# Seminar notes: an antibody Fv against a biotin/lipoyl-containing protein from Bacilli

Target, a biotin/lipoyl-containing protein from Bacilli: MPKEIFMPKLSSTMEIGTLLQWFKEEGDSVEIGEPLFEIMTDKINIEVEAYDDGVFLKKYYEADDQIPVNAVIGYIGEANEQVPSEPPAQSDEASSEDSGTSSPSEPYVSTEAAP

Starting antibody Fv, with H: for the heavy chain and L: for the light, each numbered straight along its own sequence: VH: QVQLQESGPGLVKPSETLSLTCAVSGYSIFDDNILGWIRQPPGKGLEWIGSIVGLEHTGYNPSLKSRVTISVDTSKNQFSLKLSSVTAADTAVYYCAGRDIEDPESENWGQGTLVTVSS VL: QSVLTQPPSVSAAPGQKVTISCSGSSSNIGSEYVSWYQQLPGTAPKKLIYDNNKRPSGIPDRFSGSKSGTSATLGITGLQTGDEADYYCGTTKSSNKWVFGGGTKLEIK

Structure prediction before any mutation:
Amino acid sequence: MPKEIFMPKLSSTMEIGTLLQWFKEEGDSVEIGEPLFEIMTDKINIEVEAYDDGVFLKKYYEADDQIPVNAVIGYIGEANEQVPSEPPAQSDEASSEDSGTSSPSEPYVSTEAAP
Amino acid sequence: QVQLQESGPGLVKPSETLSLTCAVSGYSIFDDNILGWIRQPPGKGLEWIGSIVGLEHTGYNPSLKSRVTISVDTSKNQFSLKLSSVTAADTAVYYCAGRDIEDPESENWGQGTLVTVSS
Amino acid sequence: QSVLTQPPSVSAAPGQKVTISCSGSSSNIGSEYVSWYQQLPGTAPKKLIYDNNKRPSGIPDRFSGSKSGTSATLGITGLQTGDEADYYCGTTKSSNKWVFGGGTKLEIK
Repeated sequence: MPKEIFMPKLSSTMEIGTLLQWFKEEGDSVEIGEPLFEIMTDKINIEVEAYDDGVFLKKYYEADDQIPVNAVIGYIGEANEQVPSEPPAQSDEASSEDSGTSSPSEPYVSTEAAP
Repeated sequence: QVQLQESGPGLVKPSETLSLTCAVSGYSIFDDNILGWIRQPPGKGLEWIGSIVGLEHTGYNPSLKSRVTISVDTSKNQFSLKLSSVTAADTAVYYCAGRDIEDPESENWGQGTLVTVSS
Repeated sequence: QSVLTQPPSVSAAPGQKVTISCSGSSSNIGSEYVSWYQQLPGTAPKKLIYDNNKRPSGIPDRFSGSKSGTSATLGITGLQTGDEADYYCGTTKSSNKWVFGGGTKLEIK
């Protein structure tokens, strides 16, 4: 079962993060605590470390992309594990749309725990 | 009025785990905080040990990373440091510090606590 | 060994001014905000300067900071005997990756 990599919410006012770089490439081995990517907000920069070990299976975004908080930006899992070709919809708050349906026209989903 | 205060044993035996707690008063550490541990060996400079951002995103000094854990207890408004397998080189004054992500001017340090590693 | 280099000590007389340098690289001072800390004898560090040149509330304007390229400078004017302390530069914009300079002892003679 692949593990999602999220754009983290670093502060209560954060809605968008800028991806500055990845420290891993697809196919690389990842261990918990290794730097995985770096992001920037208007308040802070942070290096985000991996919370899961396995293989870096997929990245959906590149440097300088602006990405909503809680968007899925990639996957970690076992080698050759299947992952979506496009980023899934956010899974922690039911939006008006099914999270298993991918659409190129669907905007980034802001899933800050707004009720 | 914001205050941070370190607590824990002042003497730790070699090979054991150094364990400190920082109690925070005057604001909640629940969200929007950068919380960190810094140490200073006697007569030497400041050395960053590690920090945690947003209760979740840790960073550790690479020279200490294999031995360090920082954790947060929001119900007690506290955060903690564990440094395993200590030696005499870990003798230092240990400081906790914190600031609000939303207020980059703010930064508060505890008074510091000396931890001596000795048999 | 700190990646931020400061002189080990500086000295000056009361009423004079002093500058304390902090040298780094493009990957730290060149790309991040610089902070300065004062550590009076037997006390915790206190932030004097943040974001290269800004003072927290309560810090007198005789303390100043500047940054150029990969170097930063703390300036102190109107030196008082109570300014005798250790001074540290640091890069703190990267919130989970902190760096401190080696420290500079200021002696007032």

Every structure here is a computer model, and every statement about binding is a prediction, not a measurement.

## H:G54L with H:E56L

Swapping in H:G54L and H:E56L was predicted to leave the mutant a far weaker binder of the target. Both positions sit in CDR-H2. In the starting design, H:G54 only brushed target L10, while H:E56 lay against target Y51. The mutant gave no trustworthy placement on the target, so there were no new contacts to read. One plausible reason is size: leucine puts a bulky side chain at 54, where glycine had none. The two changes came together, though, so neither can be blamed alone. The starting design stayed the best design so far.

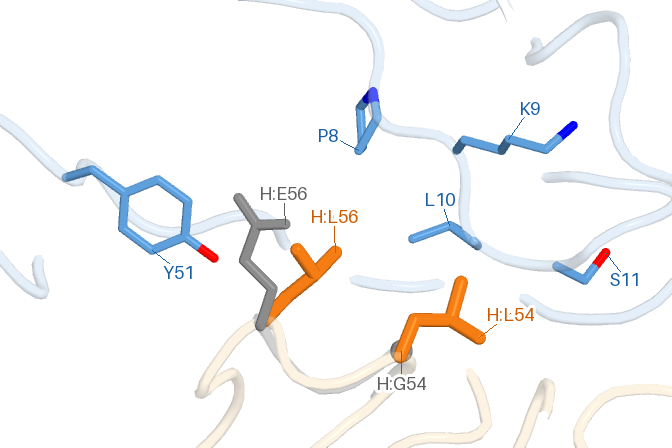
H:G54L and H:E56L laid onto the earlier design's pose, with old side chains gray, new ones orange, and target P8, K9, L10, S11 and Y51 blue. Throughout, dashed lines are the polar contacts of just the one model drawn; the description keeps to bonds found in a majority of the models.

## H:I34Q with H:E56Q and H:I101F

Carrying H:I34Q, H:E56Q and H:I101F, the mutant was predicted to be a far weaker binder than the best design so far. H:I34, in CDR-H1, had just grazed target I44. H:E56 had rested on target Y51, and H:I101, in CDR-H3, had packed against target S11 and I44. Again the model could not place the mutant with confidence. Glutamine at 34 may have been a poor trade, since it sets a polar side chain near greasy I44, but three changes at once leave that open. None was kept.

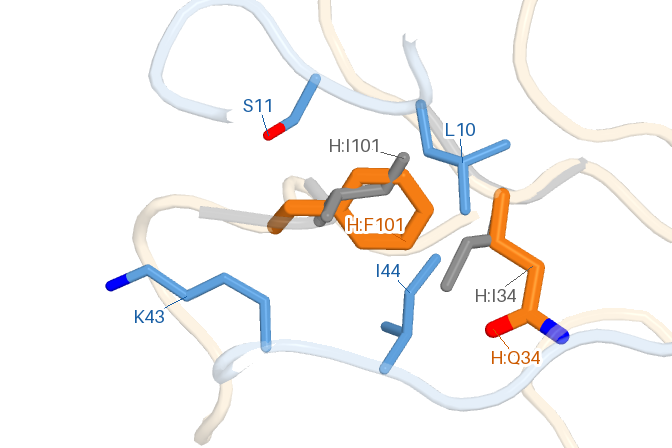
H:I34Q and H:I101F laid onto the earlier design's pose, beside target L10, S11, K43 and I44.

## L:K93R with L:S95Y

In the event of L:K93R and L:S95Y, predicted affinity for the target fell sharply. Both residues belong to CDR-L3. L:K93 had made only light contact with target I44 and N45. L:S95 had done more, lying against I44 and pairing with N45 through a hydrogen bond between the two backbones. No reliable pose came back for the mutant. Tyrosine is much larger than serine, so crowding at 95 is a reasonable guess, though arginine at 93 was never tested apart from it. The starting design held its place.

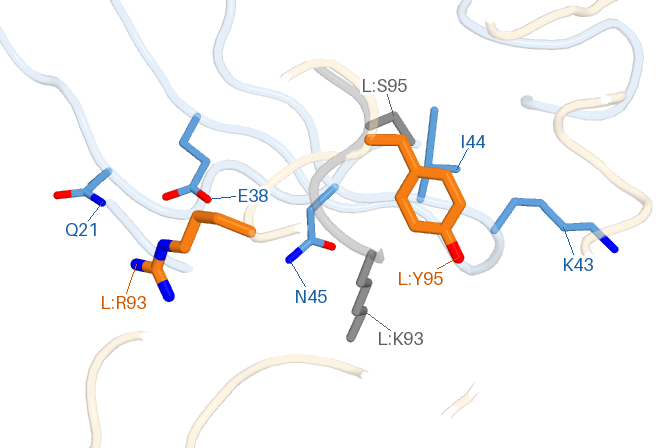
L:K93R and L:S95Y laid onto the earlier design's pose, with target Q21, E38, K43, I44 and N45.

## H:D31I with H:G54S and H:E56D

Swapping in H:D31I, H:G54S and H:E56D was predicted to leave the mutant a stronger binder of the target. H:D31, in CDR-H1, had made no steady contact; its isoleucine replacement settled against target K9, S11 and S12. At 54, the new serine's side chain formed a hydrogen bond to the backbone of target L10 and also touched that residue. At 56, aspartate gave up the old packing on target Y51 but hydrogen-bonded to it, partly through its own backbone. The likely gain is a set of new contacts along one edge of the site, with the credit shared among the three. All three changes were carried forward in the new best design so far.

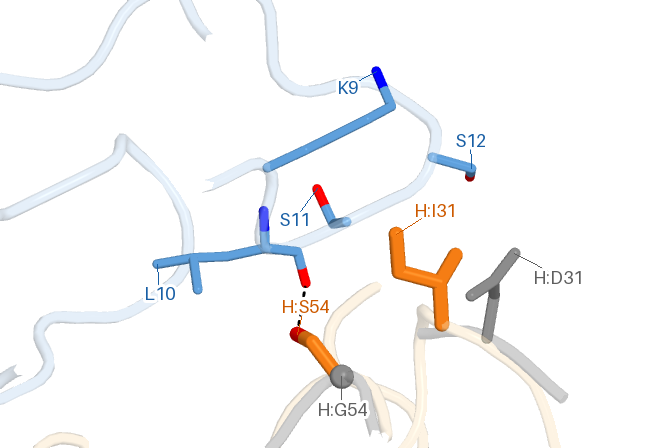
H:D31I and H:G54S beside target K9, L10, S11 and S12.

## H:E102T with L:S95M

Carrying H:E102T and L:S95M, the mutant was predicted to be a far weaker binder than the best design so far. H:E102, in CDR-H3, had hydrogen-bonded to target S11 and T13 and formed a salt bridge with target K43. Threonine kept only some packing against K43. On the light chain, L:M95 held the backbone bond to target N45 and added contact with I44. The probable cost lay at 102, where a neutral residue cannot form a salt bridge with a lysine, although methionine's share remains unknown. Both changes were dropped.

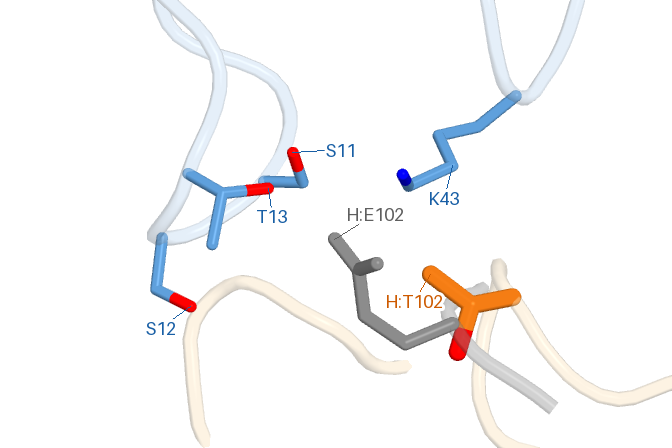
H:E102T beside target S11, S12, T13 and K43.

## H:I31W with L:S94E

In the event of H:I31W and L:S94E, predicted affinity for the target went down. H:I31 had been lying against target K9, S11 and S12; tryptophan lost all three and merely skimmed L10. L:S94, in CDR-L3, had lightly touched target N45. Glutamate there leaned on target E47, with E38 also close by. Placing a negative charge near two others probably brought repulsion. H:I101 picked up contact with target S11, which evidently did not make up the difference. The best design so far was unchanged.

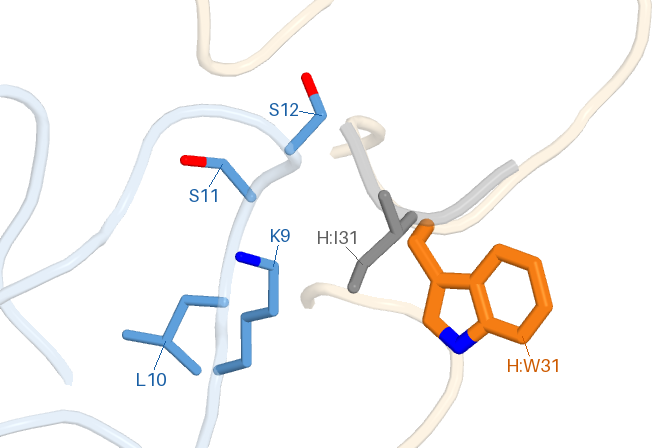
H:I31W beside target K9, L10, S11 and S12.

## H:V53L with L:S95G

Swapping in H:V53L and L:S95G was predicted to leave the mutant a weaker binder of the target. H:V53, in CDR-H2, had packed on target I46, and leucine shifted to L10 and I44 instead. L:G95 kept its backbone bond to target N45. Elsewhere, H:I101 gained contact with S11, but H:H57 lost its hydrogen bond to target Y51, and the side chain of L:N96 lost its bond to the backbone of E47. Perhaps the larger leucine disturbed its surroundings, but the glycine could have contributed too. Neither change went forward.

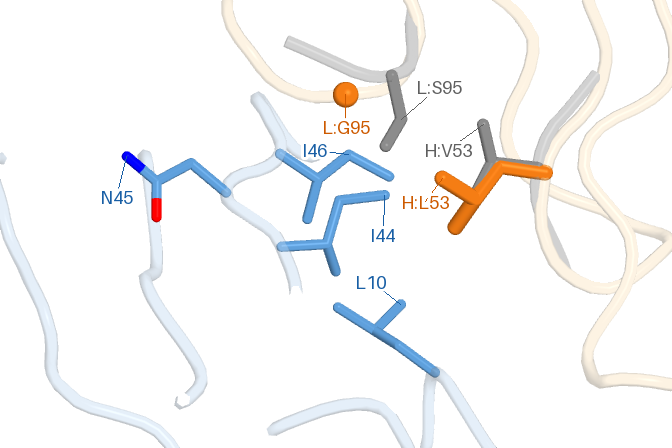
H:V53L and L:S95G in the new pose, with the old binder laid onto it, beside target L10, I44, N45 and I46.

## H:R99I with L:N96Y

Carrying H:R99I and L:N96Y, the mutant was predicted to be a weaker binder than the best design so far. H:R99, in CDR-H3, had barely reached target I44, and isoleucine made no steady contact. L:N96, in CDR-L3, had packed on target I46 while its side chain hydrogen-bonded to the backbone of E47. Tyrosine touched I44 and I46 but lost that bond. Two backbone links also vanished: H:D56 to target Y51, and L:S95 to target N45. A likely reading is that extra aromatic contact did not pay for the lost polar ones. The earlier residues stayed.

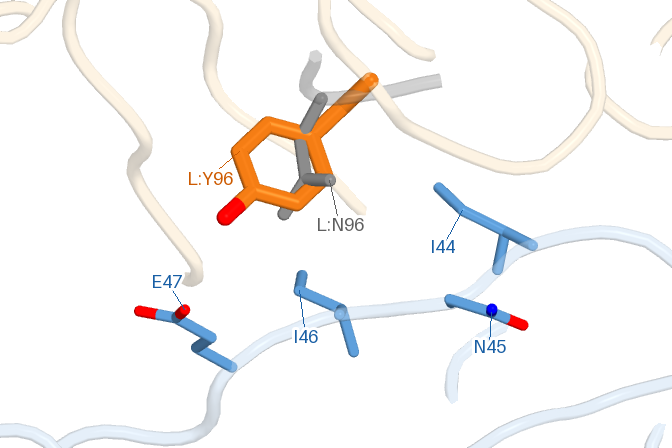
L:N96Y in the new pose, with the old binder laid onto it, beside target I44, N45, I46 and E47.

## H:I31V with H:I34T and H:S54L

In the event of H:I31V, H:I34T and H:S54L, predicted affinity for the target dropped steeply. H:I31 had been packing on target K9, S11 and S12, H:I34 had grazed I44, and the side chain of H:S54 had bonded to the backbone of L10. The mutant could not be placed reliably, so its contacts are unknown. Leucine cannot make the hydrogen bond that serine made, which may be part of the story, but the three changes were not separated. All were set aside.

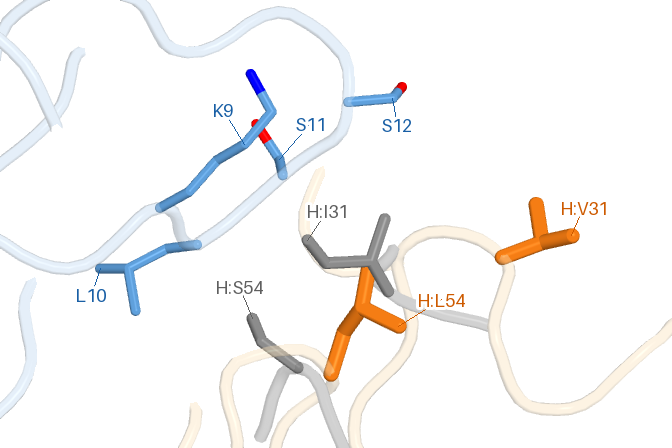
H:I31V and H:S54L laid onto the earlier design's pose, beside target K9, L10, S11 and S12.

## H:H57Y with L:S95A

Swapping in H:H57Y and L:S95A was predicted to leave the mutant a stronger binder of the target. H:H57, in CDR-H2, had touched target P8, L10 and I46 and hydrogen-bonded to Y51. Tyrosine gave up that bond but kept the packing and extended it to V48 and Y51. L:A95 kept the backbone bond to target N45 and now rested on I44 as well. Tyrosine's larger aromatic ring probably suits this mostly nonpolar patch, though alanine may share the credit. Both changes joined the best design so far.

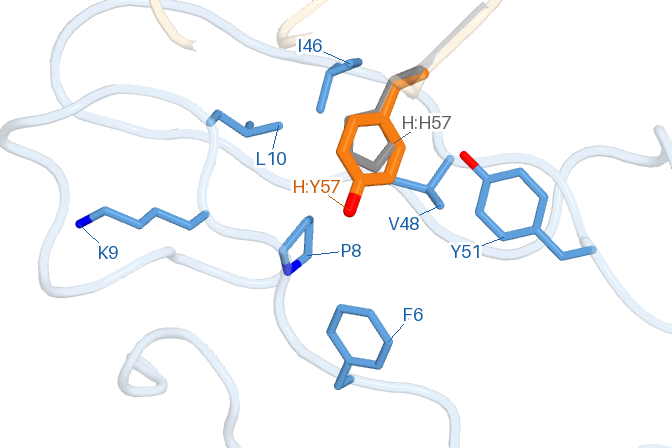
H:H57Y beside target F6, P8, K9, L10, I46, V48 and Y51.

## H:F30L with H:S54G and H:D56S

Carrying H:F30L, H:S54G and H:D56S, the mutant was predicted to be a weaker binder than the best design so far. H:F30, in CDR-H1, had no steady contact with the target, and neither did its leucine replacement. Glycine at 54 lost the hydrogen bond to the backbone of target L10 and kept only a light touch. H:S56 still bonded to target Y51, because that bond comes from the binder's backbone. L:S94 also lost its packing on N45. The missing side chain at 54 is the most visible loss, but it was not tested alone. Nothing was carried forward.

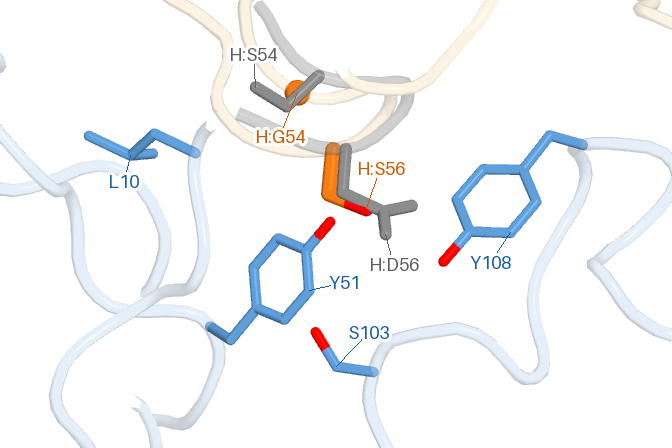
H:S54G and H:D56S in the new pose, with the old binder laid onto it, beside target L10, Y51, S103 and Y108.

## H:D32S with H:D56Y and H:R99G

In the event of H:D32S, H:D56Y and H:R99G, predicted affinity for the target declined. H:D32, in CDR-H1, had packed on target S11 and S12 and hydrogen-bonded to both the side chain and the backbone of S12. Serine made only glancing contact. H:Y56 moved over to target E106 and lost its backbone bond to Y51, H:G99 lost the faint touch on I44, and H:I31 came away from K9. Serine's shorter, uncharged side chain may have been a poor stand-in for aspartate, with the other two changes as possible accomplices. The best design so far stood.

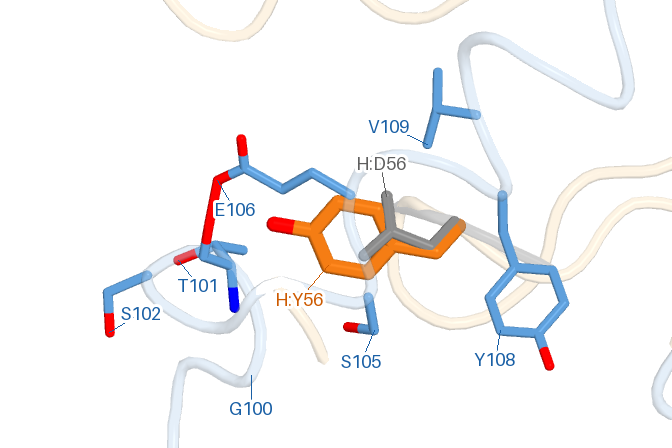
H:D56Y in the new pose, with the old binder laid onto it, beside target G100, T101, S102, S105, E106, Y108 and V109.

## H:F30S with L:Y33G

Swapping in H:F30S and L:Y33G was predicted to leave the mutant a stronger binder of the target. Here the contacts offer no explanation. H:F30 in CDR-H1 and L:Y33 in CDR-L1 had no steady contact with the target before, and the serine and glycine had none after. The pair was carried forward into the new best design so far, with its reason unknown.

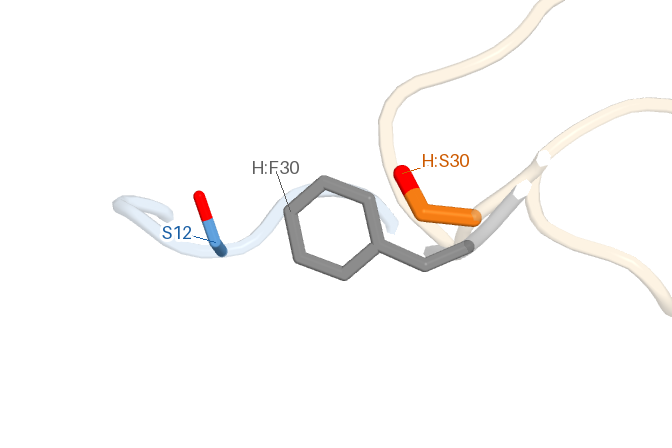
H:F30S beside target S12.

## H:D32V with L:S94I

Carrying H:D32V and L:S94I, the mutant was predicted to be a far weaker binder than the best design so far. Valine at 32 lost every steady contact that aspartate had made with target S11 and S12, and neighboring H:I31 let go of K9, S11 and S12. The light chain gained: L:I94 spread from I46 to E38 and N45 as well, L:K93 formed a backbone bond with N45, and L:K97 packed on E47. Valine's side chain cannot hydrogen-bond, which probably weakened the CDR-H1 side, though L:S94I was not tested alone. Both changes were rejected.

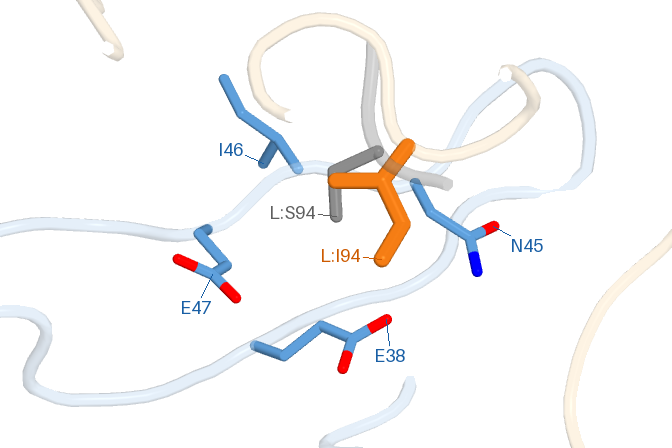
L:S94I beside target E38, N45, I46 and E47.

## H:I34K with L:S94Y

In the event of H:I34K and L:S94Y, predicted affinity for the target fell heavily. L:Y94 looked busy, with a hydrogen bond to target E38 and packing on E38, N45, I46 and E47. H:K34, however, lost the light touch on I44, H:I101 came off K43, and H:E102 lost its salt bridge with K43. A charged lysine is probably a poor replacement for greasy isoleucine here, but the tyrosine cannot be cleared. The best design so far kept both original residues.

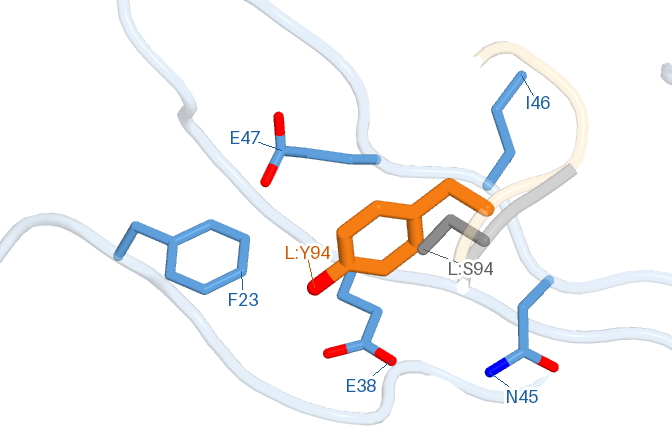
L:S94Y beside target F23, E38, N45, I46 and E47.

## H:I101Y with H:E102Q

Swapping in H:I101Y and H:E102Q was predicted to leave the mutant a far weaker binder of the target. H:Y101 kept the packing on target S11, K43 and I44, then added L10 and a hydrogen bond to T41. H:Q102 held on to T13 but lost its hydrogen bond to S11 and its salt bridge with K43. Glutamine is nearly glutamate's size but carries no charge, so the lost salt bridge is a likely cause, with tyrosine's part unresolved. Neither change was adopted.

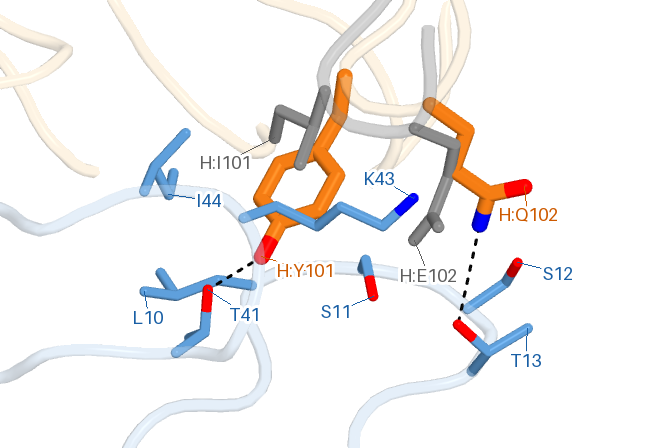
H:I101Y and H:E102Q beside target L10, S11, S12, T13, T41, K43 and I44.

## The overall best design

The overall best was the design carrying H:F30S, H:D31I, H:G54S, H:E56D, H:H57Y, L:Y33G and L:S95A, predicted to bind far more strongly than the starting antibody.

Its sequence: VH: QVQLQESGPGLVKPSETLSLTCAVSGYSISIDNILGWIRQPPGKGLEWIGSIVSLDYTGYNPSLKSRVTISVDTSKNQFSLKLSSVTAADTAVYYCAGRDIEDPESENWGQGTLVTVSS VL: QSVLTQPPSVSAAPGQKVTISCSGSSSNIGSEGVSWYQQLPGTAPKKLIYDNNKRPSGIPDRFSGSKSGTSATLGITGLQTGDEADYYCGTTKSANKWVFGGGTKLEIK

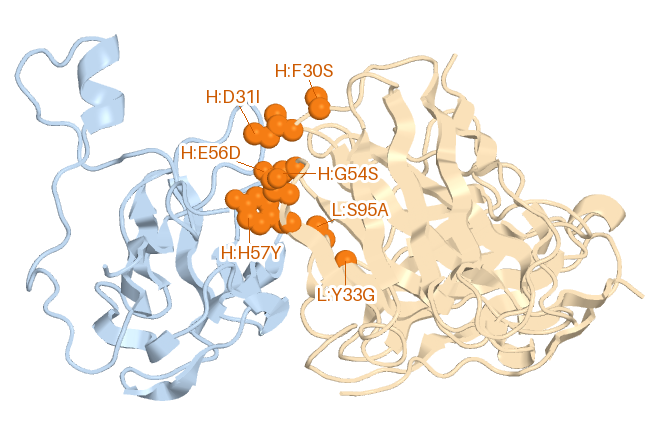
The whole final complex, with the target pale blue, the binder pale orange, and the side chains that differ from the start shown as orange spheres.

## What this target wants from a binder

In CDR-H1, the predictions favor isoleucine at H:31, against target K9, S11 and S12, and aspartate at H:32, hydrogen-bonded to S12. Serine and valine at 32 both appeared in weaker mutants. H:I34 is best left greasy: glutamine, threonine and lysine all came with large predicted losses, always in company.

In CDR-H2, they favor valine at H:53 on target I46, a small polar serine at H:54 reaching the backbone of L10, aspartate at H:56 by Y51, and a broad aromatic tyrosine at H:57 over P8, L10, I46, V48 and Y51. Leucine at 54 is worth avoiding, though it was never tested alone.

In CDR-H3, isoleucine at H:101 and a negative charge at H:102, facing target K43, are favored. Both neutral replacements at 102 came with large predicted losses.

In CDR-L3, a small residue suits L:95, with alanine in the best design and tyrosine and methionine in far weaker mutants. Asparagine suits L:96, where it reaches the backbone of target E47. L:S94 is best kept small, since glutamate, isoleucine and tyrosine all sat in weaker mutants despite touching more of the target. H:K65 and L:K97, in salt bridges with target E49 and E47, were never varied, so keeping them is simply the cautious choice.

Most changes traveled together, so these preferences are leads to test one at a time. More contact did not reliably mean stronger predicted binding; keeping the charged and hydrogen-bonded anchors seemed to matter more.